Researcher: The binder covers a mostly helical surface on a bacterial four helix bundle protein, where hydrophobic side chains lie among charged ones.

The target sequence is: MPYQSFKELRVWKEARDLAIKLYKETADGRFSKDFGLRDQVRRSAVSVASNIAEGYERNSTKDFVRFLLVAKGSLSELRTQLEIAHGVGYIEKKAFNGLDDQCTKIGAMLTRLIKARSSHSPIHPFTDSPERERLPEERP

The starting design, an 81-residue minibinder, is: RRTVSLDGLTEEDLEGVLRILDGAPDSPPYRAFRAVVERELAALRASGASEVTIEIPREIKTAALALLDLARQIAEEERRQ

A model of the two together, with the target as the first chain:
């Protein structure tokens, strides 16, 4: 089996395991018949793992951080979808708590990775570029 | 050295990857891998072969191996049920 550097990341392993659990959780019962929510959950779970893997292959800190931020967004979507699935009775409380705990764990790992990588490329004081209503010194 | 050969991929492997790709984000490595898998699945079905070897650029190796590994583990879990 060839060496796979992203496969050694704990956060990727956790995201992979979460995706597998969610394919299992959505495979039968009433959850499997709700194609809309089932497909959304599966899509979000795969997106977390796939964006981690893709970000890790990026040479630039900027691209690495972008992909991990997308993974965090997908994780937030997934947590919302799981709240809904639990609320409508597709997954019981214990299963939901385990899944949500895993989402929290992955989120914390993503945050630590983003901060660790960003420390080697610190944001300049002018890097208020994301969603600024006021552009004091930037002339785009 | 610029490509990676993935040997012994069955129709089930390729179909499993495509199912997972339906949920993957729309990003360049996953788009490239989807295109390869779709092409090779069609060729496999047309030829009647039981397996295919696909060549993928090293640039998309990580995405391809992640999805194949995930697809196989999901299939294994489904068989345990």
């Amino acid at each position: 089996m060839p060496y796979q550097s992203f496969k050694e990341l704990r956060v990727w392993k956790e995201a992979r395991d979460l995706a597998i659990k969610l394919y299992k959780e959505t495979a039968d019962g009433r959850f499997s018949k709700d194609f809309g929510l089932r497909d959304q959950v599966r899509r979000s779970a795969v997106s977390v793992a796939s964006n981690i893997a893709e970000g890790y292959e990026r040479n630039s800190t900027k691209d690495f951080v972008r992909f991990l931020l997308v993974a965090k967004g997908s994780l937030s979507e997934l947590r919302t979808q799981l709240e809904i699935a639990h609320g409508v009775g597709y997954i019981e409380k214990k299963a939901f708590n385990g899944l949500d705990d895993q989402c929290t764990k992955i989120g914390a790992m993503l945050t630590r990775l983003i901060k660790a990588r960003s420390s080697h490329s610190p944001i300049h004081p002018f890097t208020d570029s994301p969603e600024r209503e006021r552009l004091p010194e930037e002339r785009p | 050295r610029r490509t990676v050969s993935l040997d012994g991929l069955t129709e089930e492997d390729l179909e499993g990857v495509l199912r997972i790709l339906d949920g993957a984000p729309d990003s360049p490595p996953y788009r490239a891998f989807r295109a390869v898998v779709e092409r090779e699945l069609a060729a496999l079905r047309a030829s009647g072969a039981s397996e295919v070897t696909i060549e993928i650029p090293r640039e998309i190796k990580t995405a391809a191996l992640a999805l194949l590994d995930l697809a196989r583990q999901i299939a294994e879990e489904e068989r345990r049920q």

How do they meet?

Modeller: Mainly through the binder's third helix, which runs across target Phe6, Ile20 and Tyr23 and forms salt bridges with target Arg16 and Lys24. The first two helices and their connecting loop cover the area around target Val46 and Ser50. All structures and binding outcomes here are predictions from modelled interfaces, not measurements.

Researcher: Each round is compared with the reference, the best design so far. What does P29Y do in the second helix?

Modeller: It underperforms in silico. Binder Pro29 rests against target Glu54, while the tyrosine variant has no reliable bound arrangement. A large ring may fit poorly where compact, rigid proline sits.

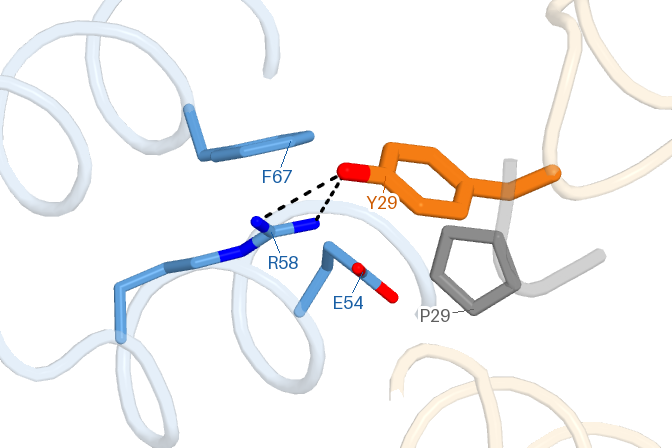
P29Y with target Glu54, Arg58 and Phe67; close-ups show the old side chain gray, the new one orange and target residues blue. Each close-up shows one of several predicted models, with close polar atoms joined by dashes; the text goes by what most predictions agree on, which may be fewer bonds.

Researcher: And A66R, in the third helix?

Modeller: It is predicted to weaken binding. Binder Ala66 lies against target Phe6. The arginine cannot be placed with confidence, but a long, charged side chain plausibly suits that aromatic neighbour less than a methyl group does.

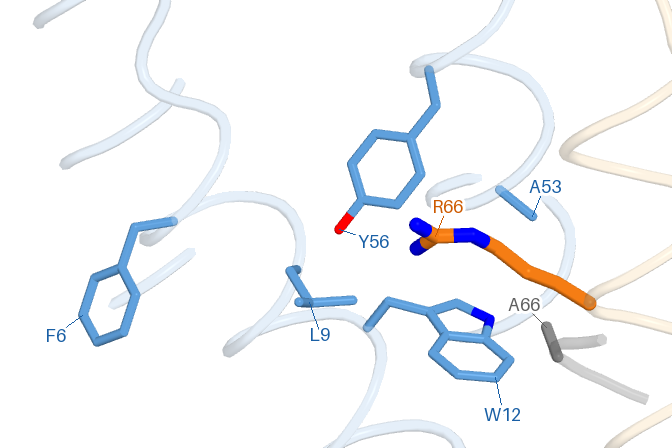
A66R with target Phe6, Trp12 and Ala53.

Researcher: What about P25N in the loop with E77W in the third helix?

Modeller: The pair underperforms in silico, and its placement is uncertain. In the reference, binder Pro25 touches target Ser50 and Asn51, and binder Glu77 makes a salt bridge with target Lys24. Asparagine is more flexible and tryptophan is uncharged, so either could be responsible.

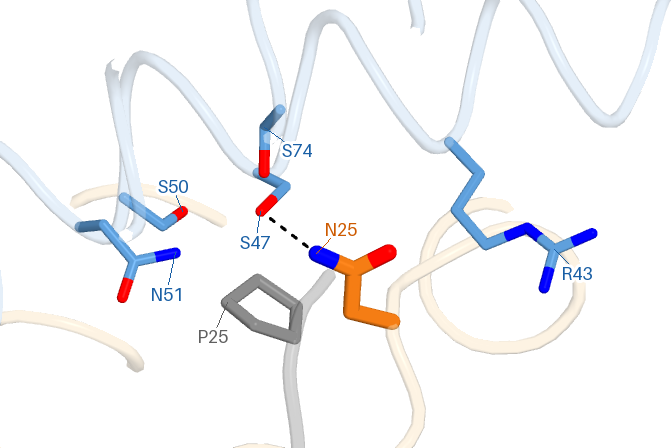
P25N with target Ser47, Ser50 and Asn51.

Researcher: How does G23E, in the first helix, fare with I74W in the third?

Modeller: Together they are predicted to weaken binding. Binder Gly23 only grazes target Arg43, Val46 and Ser47, while binder Ile74 nestles against target Ile20 and Tyr23. Both substitutions add bulk, but without a dependable model, crowding is only a guess.

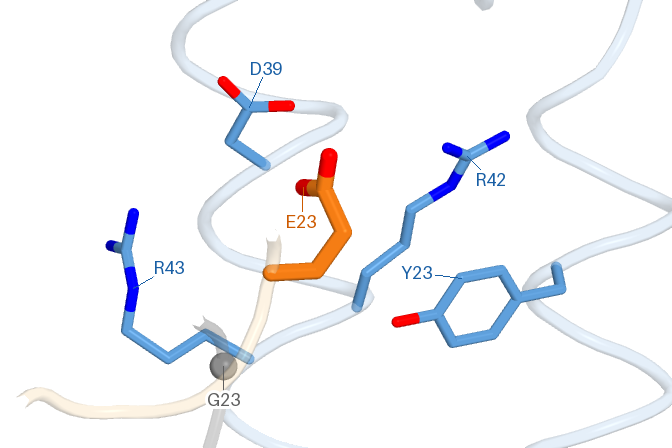
G23E with target Asp39, Arg42 and Arg43.

Researcher: What does Q73A do in the third helix?

Modeller: It outperforms the start in silico and becomes the reference. Binder Ala73 keeps the glutamine's contact with target Ile20, and binder Leu65 gains one with target Phe6. A small nonpolar group may suit the isoleucine better than a long polar one, letting the helix settle differently.

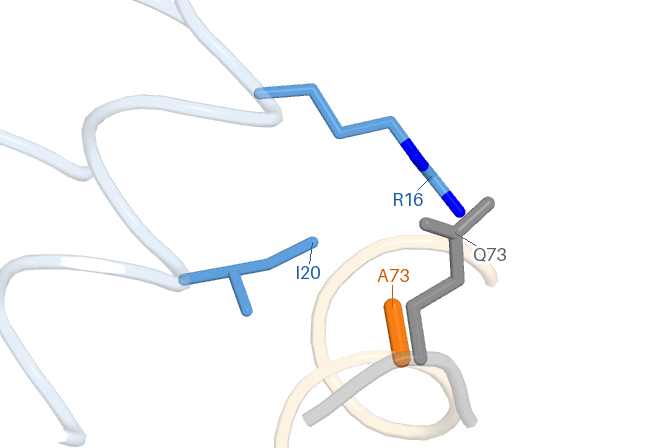
Q73A with target Arg16 and Ile20.

Researcher: From there, what about A73L with I74S?

Modeller: That variant underperforms by a wide margin in silico and cannot be placed reliably. Binder Ala73 and Ile74 both meet target Ile20, and Ile74 also reaches target Tyr23. Leucine may crowd the patch while serine removes hydrophobic surface; their effects are not separated.

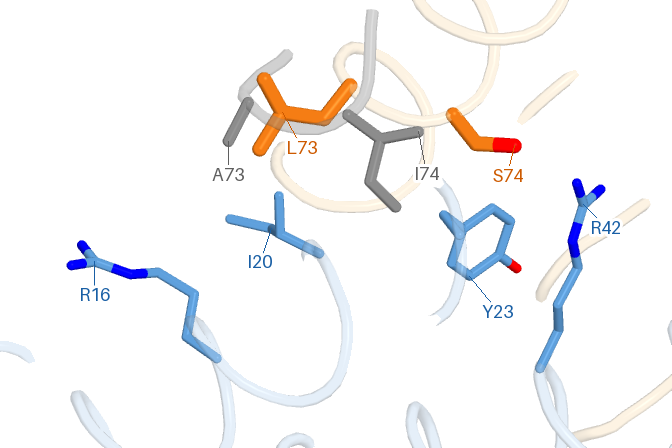
A73L and I74S with target Arg16, Ile20 and Tyr23.

Researcher: And I74T alone?

Modeller: It is predicted to weaken binding greatly. Threonine is branched like isoleucine, but shorter and polar. Its contacts are uncertain, though the result suggests that target Ile20 and Tyr23 need a properly hydrophobic partner.

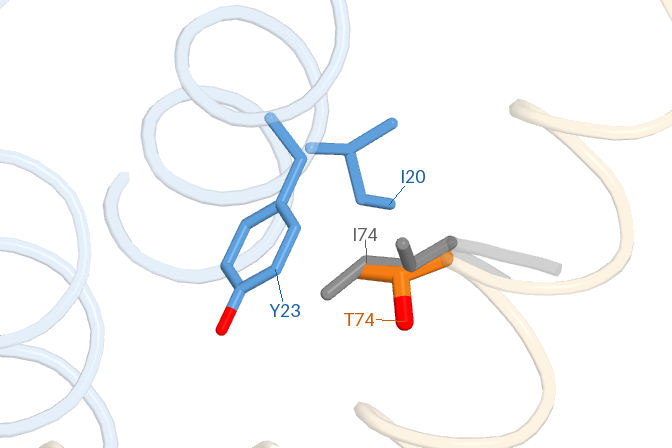
I74T with target Ile20 and Tyr23.

Researcher: What happens with L70Y, one helical turn earlier?

Modeller: In silico, it underperforms badly. Binder Leu70 sits among target Ala19, Ile20 and Val46, all nonpolar. The variant gives no trustworthy structure, but tyrosine's rigid ring and hydroxyl may be hard to accommodate there.

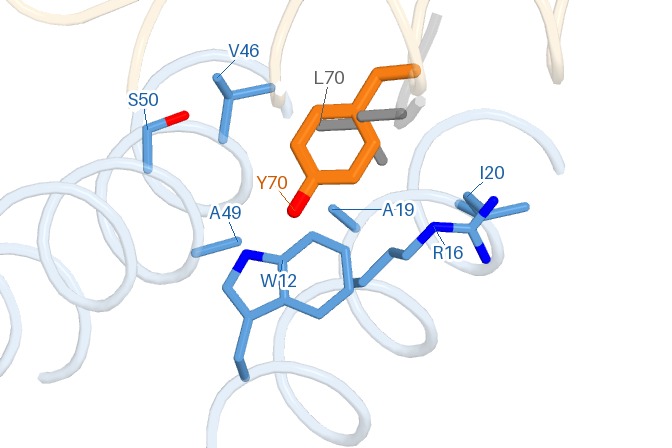
L70Y with target Ala19, Ile20 and Val46.

Researcher: How about A66L with D69W, also in the third helix?

Modeller: The prediction is much weaker binding, with no clear docking position. In the reference, binder Ala66 contacts target Phe6 and Trp12. Binder Asp69 lies against target Lys7 and Trp12 and forms salt bridges with Lys7 and Arg16. Tryptophan cannot supply that charge, and both substitutions demand more room.

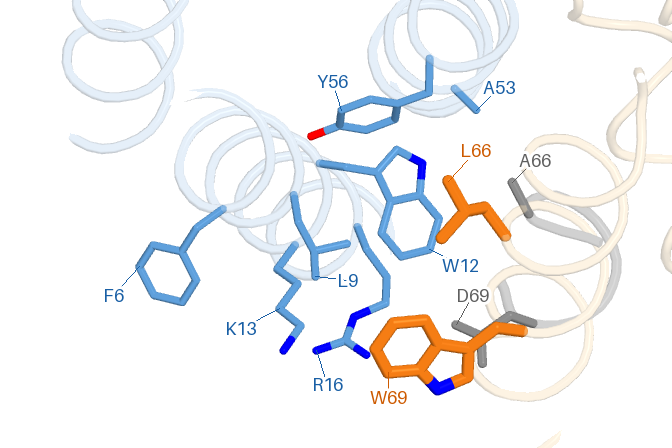
A66L and D69W with target Phe6, Trp12 and Arg16.

Researcher: And A66I with D69Q at the same positions?

Modeller: This also underperforms heavily in silico, with its contacts unresolved. Glutamine can hydrogen bond but cannot form salt bridges, and isoleucine is bulkier than alanine. Lost charge, crowding or both could explain these two rounds.

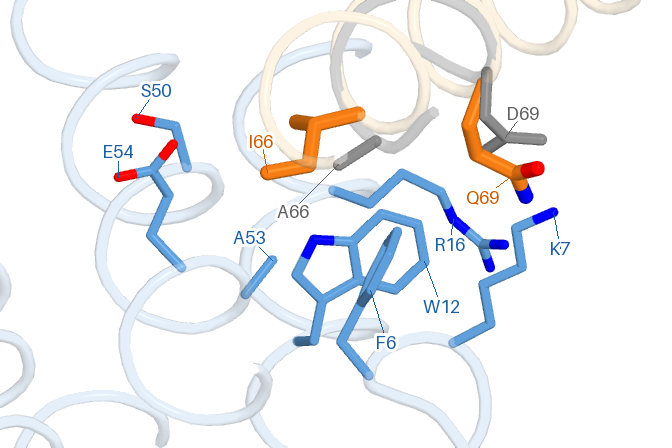
A66I and D69Q with target Phe6, Lys7, Trp12 and Arg16.

Researcher: What do I20L and G23T do in the binder's first helix?

Modeller: They are predicted to weaken binding sharply. In this reference, the binder's own Ile20 touches target Tyr23, and binder Gly23 skims target Arg43, Val46, Ser47 and Ser50. Leucine moves a branch point and threonine adds a side chain, but the model is too uncertain to show which matters.

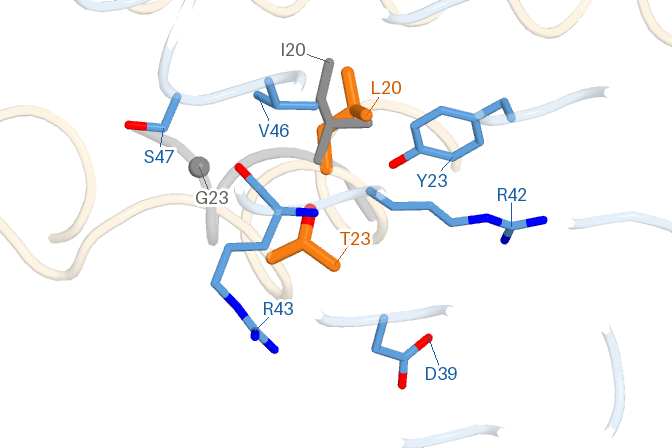
I20L and G23T, laid onto the reference's pose, with target Tyr23, Arg43 and Val46.

Researcher: What about G23S with E77W?

Modeller: The variant strongly underperforms in silico and has no settled position. Serine adds a small polar group where glycine has little contact. Tryptophan replaces binder Glu77, which lies along target Ile20 and pairs with target Lys24. Losing that salt bridge is a plausible cost in both E77W variants, though neither isolates it.

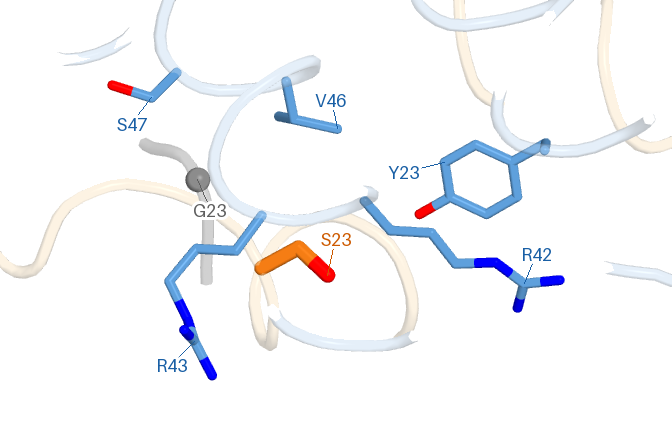
G23S with target Arg43, Val46 and Ser47.

Researcher: And L65I with A73V, in the third helix?

Modeller: Binding is predicted to weaken substantially. Binder Leu65 leans on target Phe6, and binder Ala73 on target Ile20. The new contacts are unknown. Both replacements branch close to the backbone, which might disturb the helix or its fit at these spots.

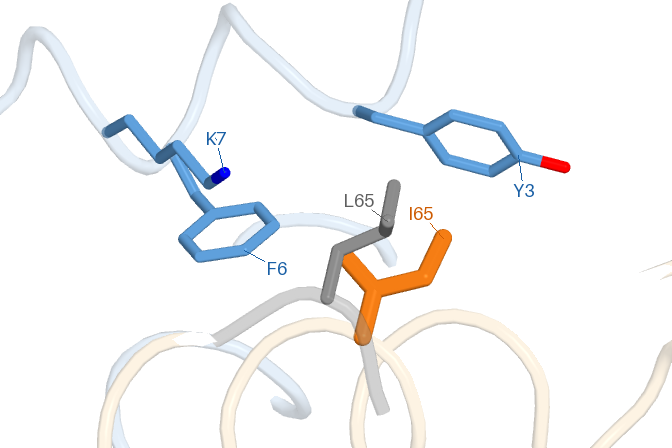
L65I with target Tyr3, Phe6 and Lys7.

Researcher: How does A24Y, in the loop, do with A73M?

Modeller: It underperforms severely in silico. Binder Ala24 just brushes target Val46, while binder Ala73 meets target Ile20. The larger side chains cannot be located reliably. Every variant that enlarges Ala73 has fared poorly, hinting at limited room, but each carries a second substitution.

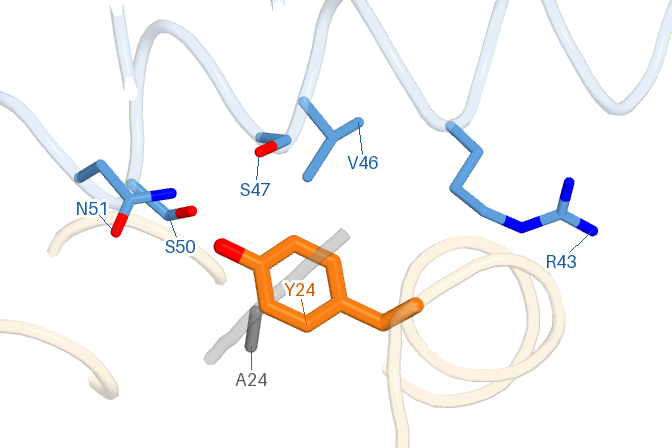
A24Y, laid onto the reference's pose, with target Arg43, Val46 and Ser50.

Researcher: What about A63L with L70I, both in the third helix?

Modeller: They are predicted to strengthen binding, and both join Q73A in the reference. Binder Ala63 rests on target Glu54, whereas Leu63 only lightly touches target Ser50 and Glu54. Binder Ile70 trades leucine's packing against target Ala19, Ile20 and Val46 for glancing contact with Arg16, Val46 and Ala49. Binder Ile20 also loses target Tyr23. These contacts don't explain the gain, and neither substitution can take the credit alone.

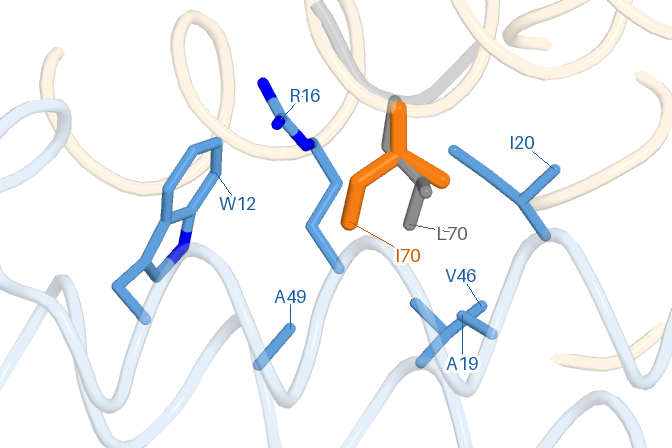
L70I with target Arg16, Val46 and Ala49.

Researcher: What do A66G and E77D do to that design?

Modeller: The pair underperforms by a large margin in silico, leaving the bound structure in doubt. Glycine removes the methyl group that meets target Phe6 and tends to loosen helices. Aspartate keeps the charge of binder Glu77 but may be too short to keep its contacts with target Ile20 and Lys24.

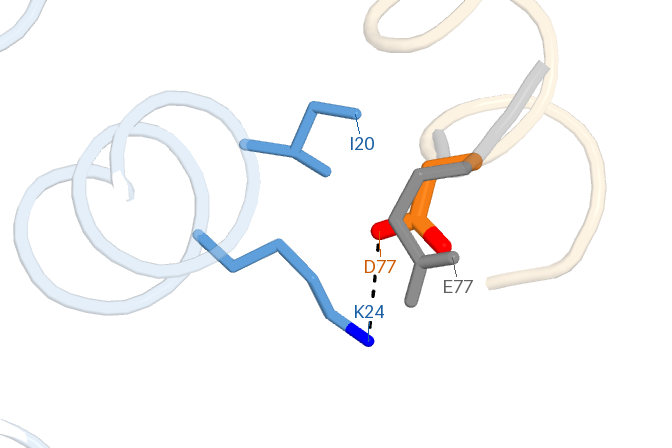
E77D with target Ile20 and Lys24.

Researcher: And G23T in the first helix with T62I in the third?

Modeller: This combination outperforms the reference in silico and replaces it. Binder Gly23 has only faint contact with target Arg43, while Thr23 sits against target Asp39. Binder Ile62 keeps threonine's contacts with target Phe6, Ala53 and Glu57 and drops Glu54. Its hydrocarbon may suit Phe6 and Ala53 better. G23T also appears in the unfavorable pair with I20L, so its own contribution is unclear.

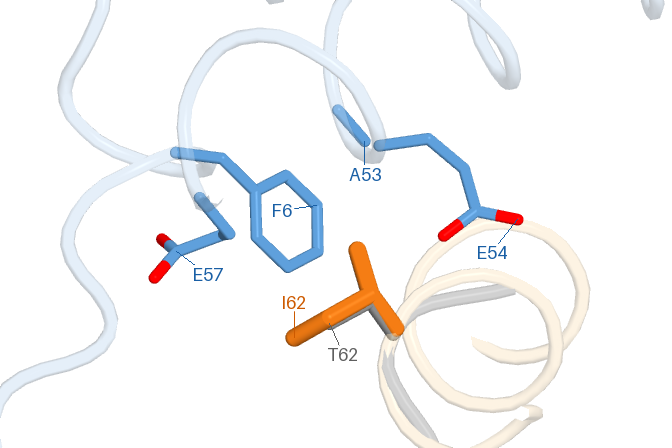
T62I with target Phe6, Ala53, Glu54 and Glu57.

Researcher: What does L63I do?

Modeller: It is predicted to weaken binding. Binder Leu63 grazes target Ser50 and Glu54, and Ile63 presses more firmly against Glu54, so closer contact is not automatically better. Leucine's greater preference for helices may matter here.

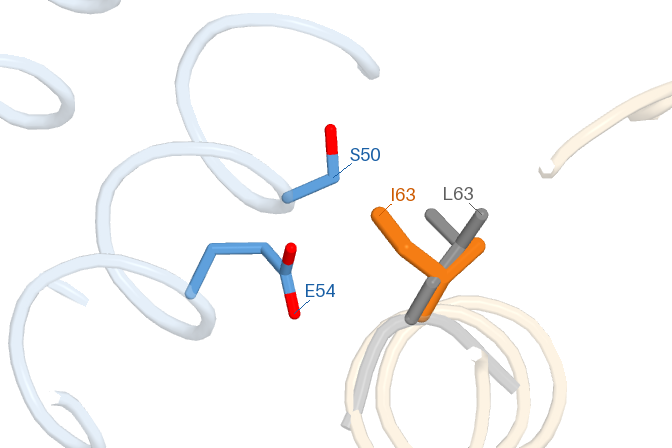
L63I with target Ser50 and Glu54.

Researcher: And A24V in the loop with L67V in the third helix?

Modeller: In silico, they underperform greatly. Binder Ala24 brushes target Arg43, and Val24 adds a light touch on target Val46. Binder Leu67 just reaches Val46, while Val67 has no consistent target contact. Such small shifts don't account for so large a drop.

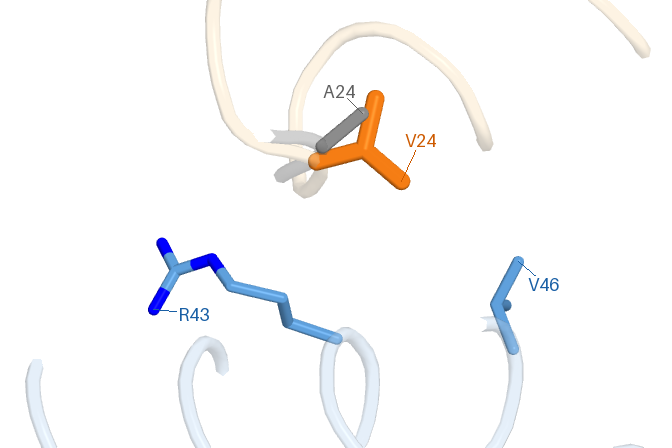
A24V with target Arg43 and Val46.

Researcher: Which design ranks highest overall?

Modeller: The one carrying G23T, T62I, A63L, L70I and Q73A. It far outperforms the start in silico, and its interface is predicted with confidence.

Its sequence is: RRTVSLDGLTEEDLEGVLRILDTAPDSPPYRAFRAVVERELAALRASGASEVTIEIPREIKILALALLDIARAIAEEERRQ

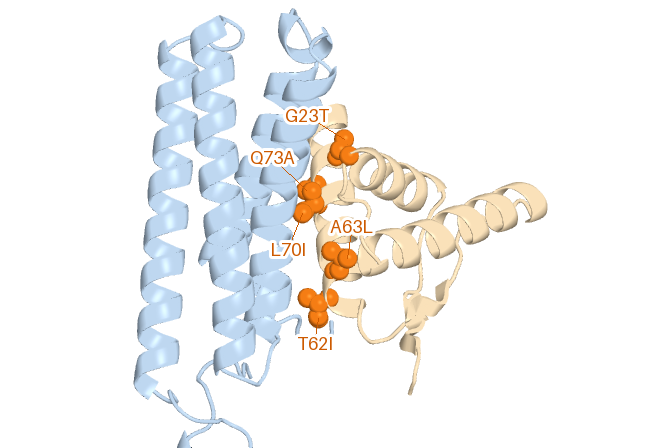
The whole final complex, with the target pale blue, the binder pale orange and side chains that differ from the start as orange spheres.

Researcher: So what does this target want from a binder?

Modeller: The predictions favor a helix that covers two hydrophobic patches with moderately sized nonpolar side chains. Binder Ile62, Leu65 and Ala66 gather around target Phe6, while binder Ala73 and Ile74 cover target Ile20, with Ile74 also reaching target Tyr23. Acidic residues complement the nearby charges: binder Asp69 pairs with target Lys7 and Arg16, and binder Glu77 with target Lys24. Beside that helix, binder Ile20, Thr23 and Pro25 meet target Val46, Asp39 and Arg43 respectively, and binder Tyr30 hydrogen bonds to target Ser50.

Single substitutions give the clearest guidance. In the binder, the predictions favor alanine over glutamine at 73, isoleucine over threonine at 74 and leucine over isoleucine at 63, and they disfavor tyrosine at 29 or 70 and arginine at 66. Less directly, the paired substitutions argue for keeping alanine at 66 and 73, and against removing either acidic charge or shortening Glu77.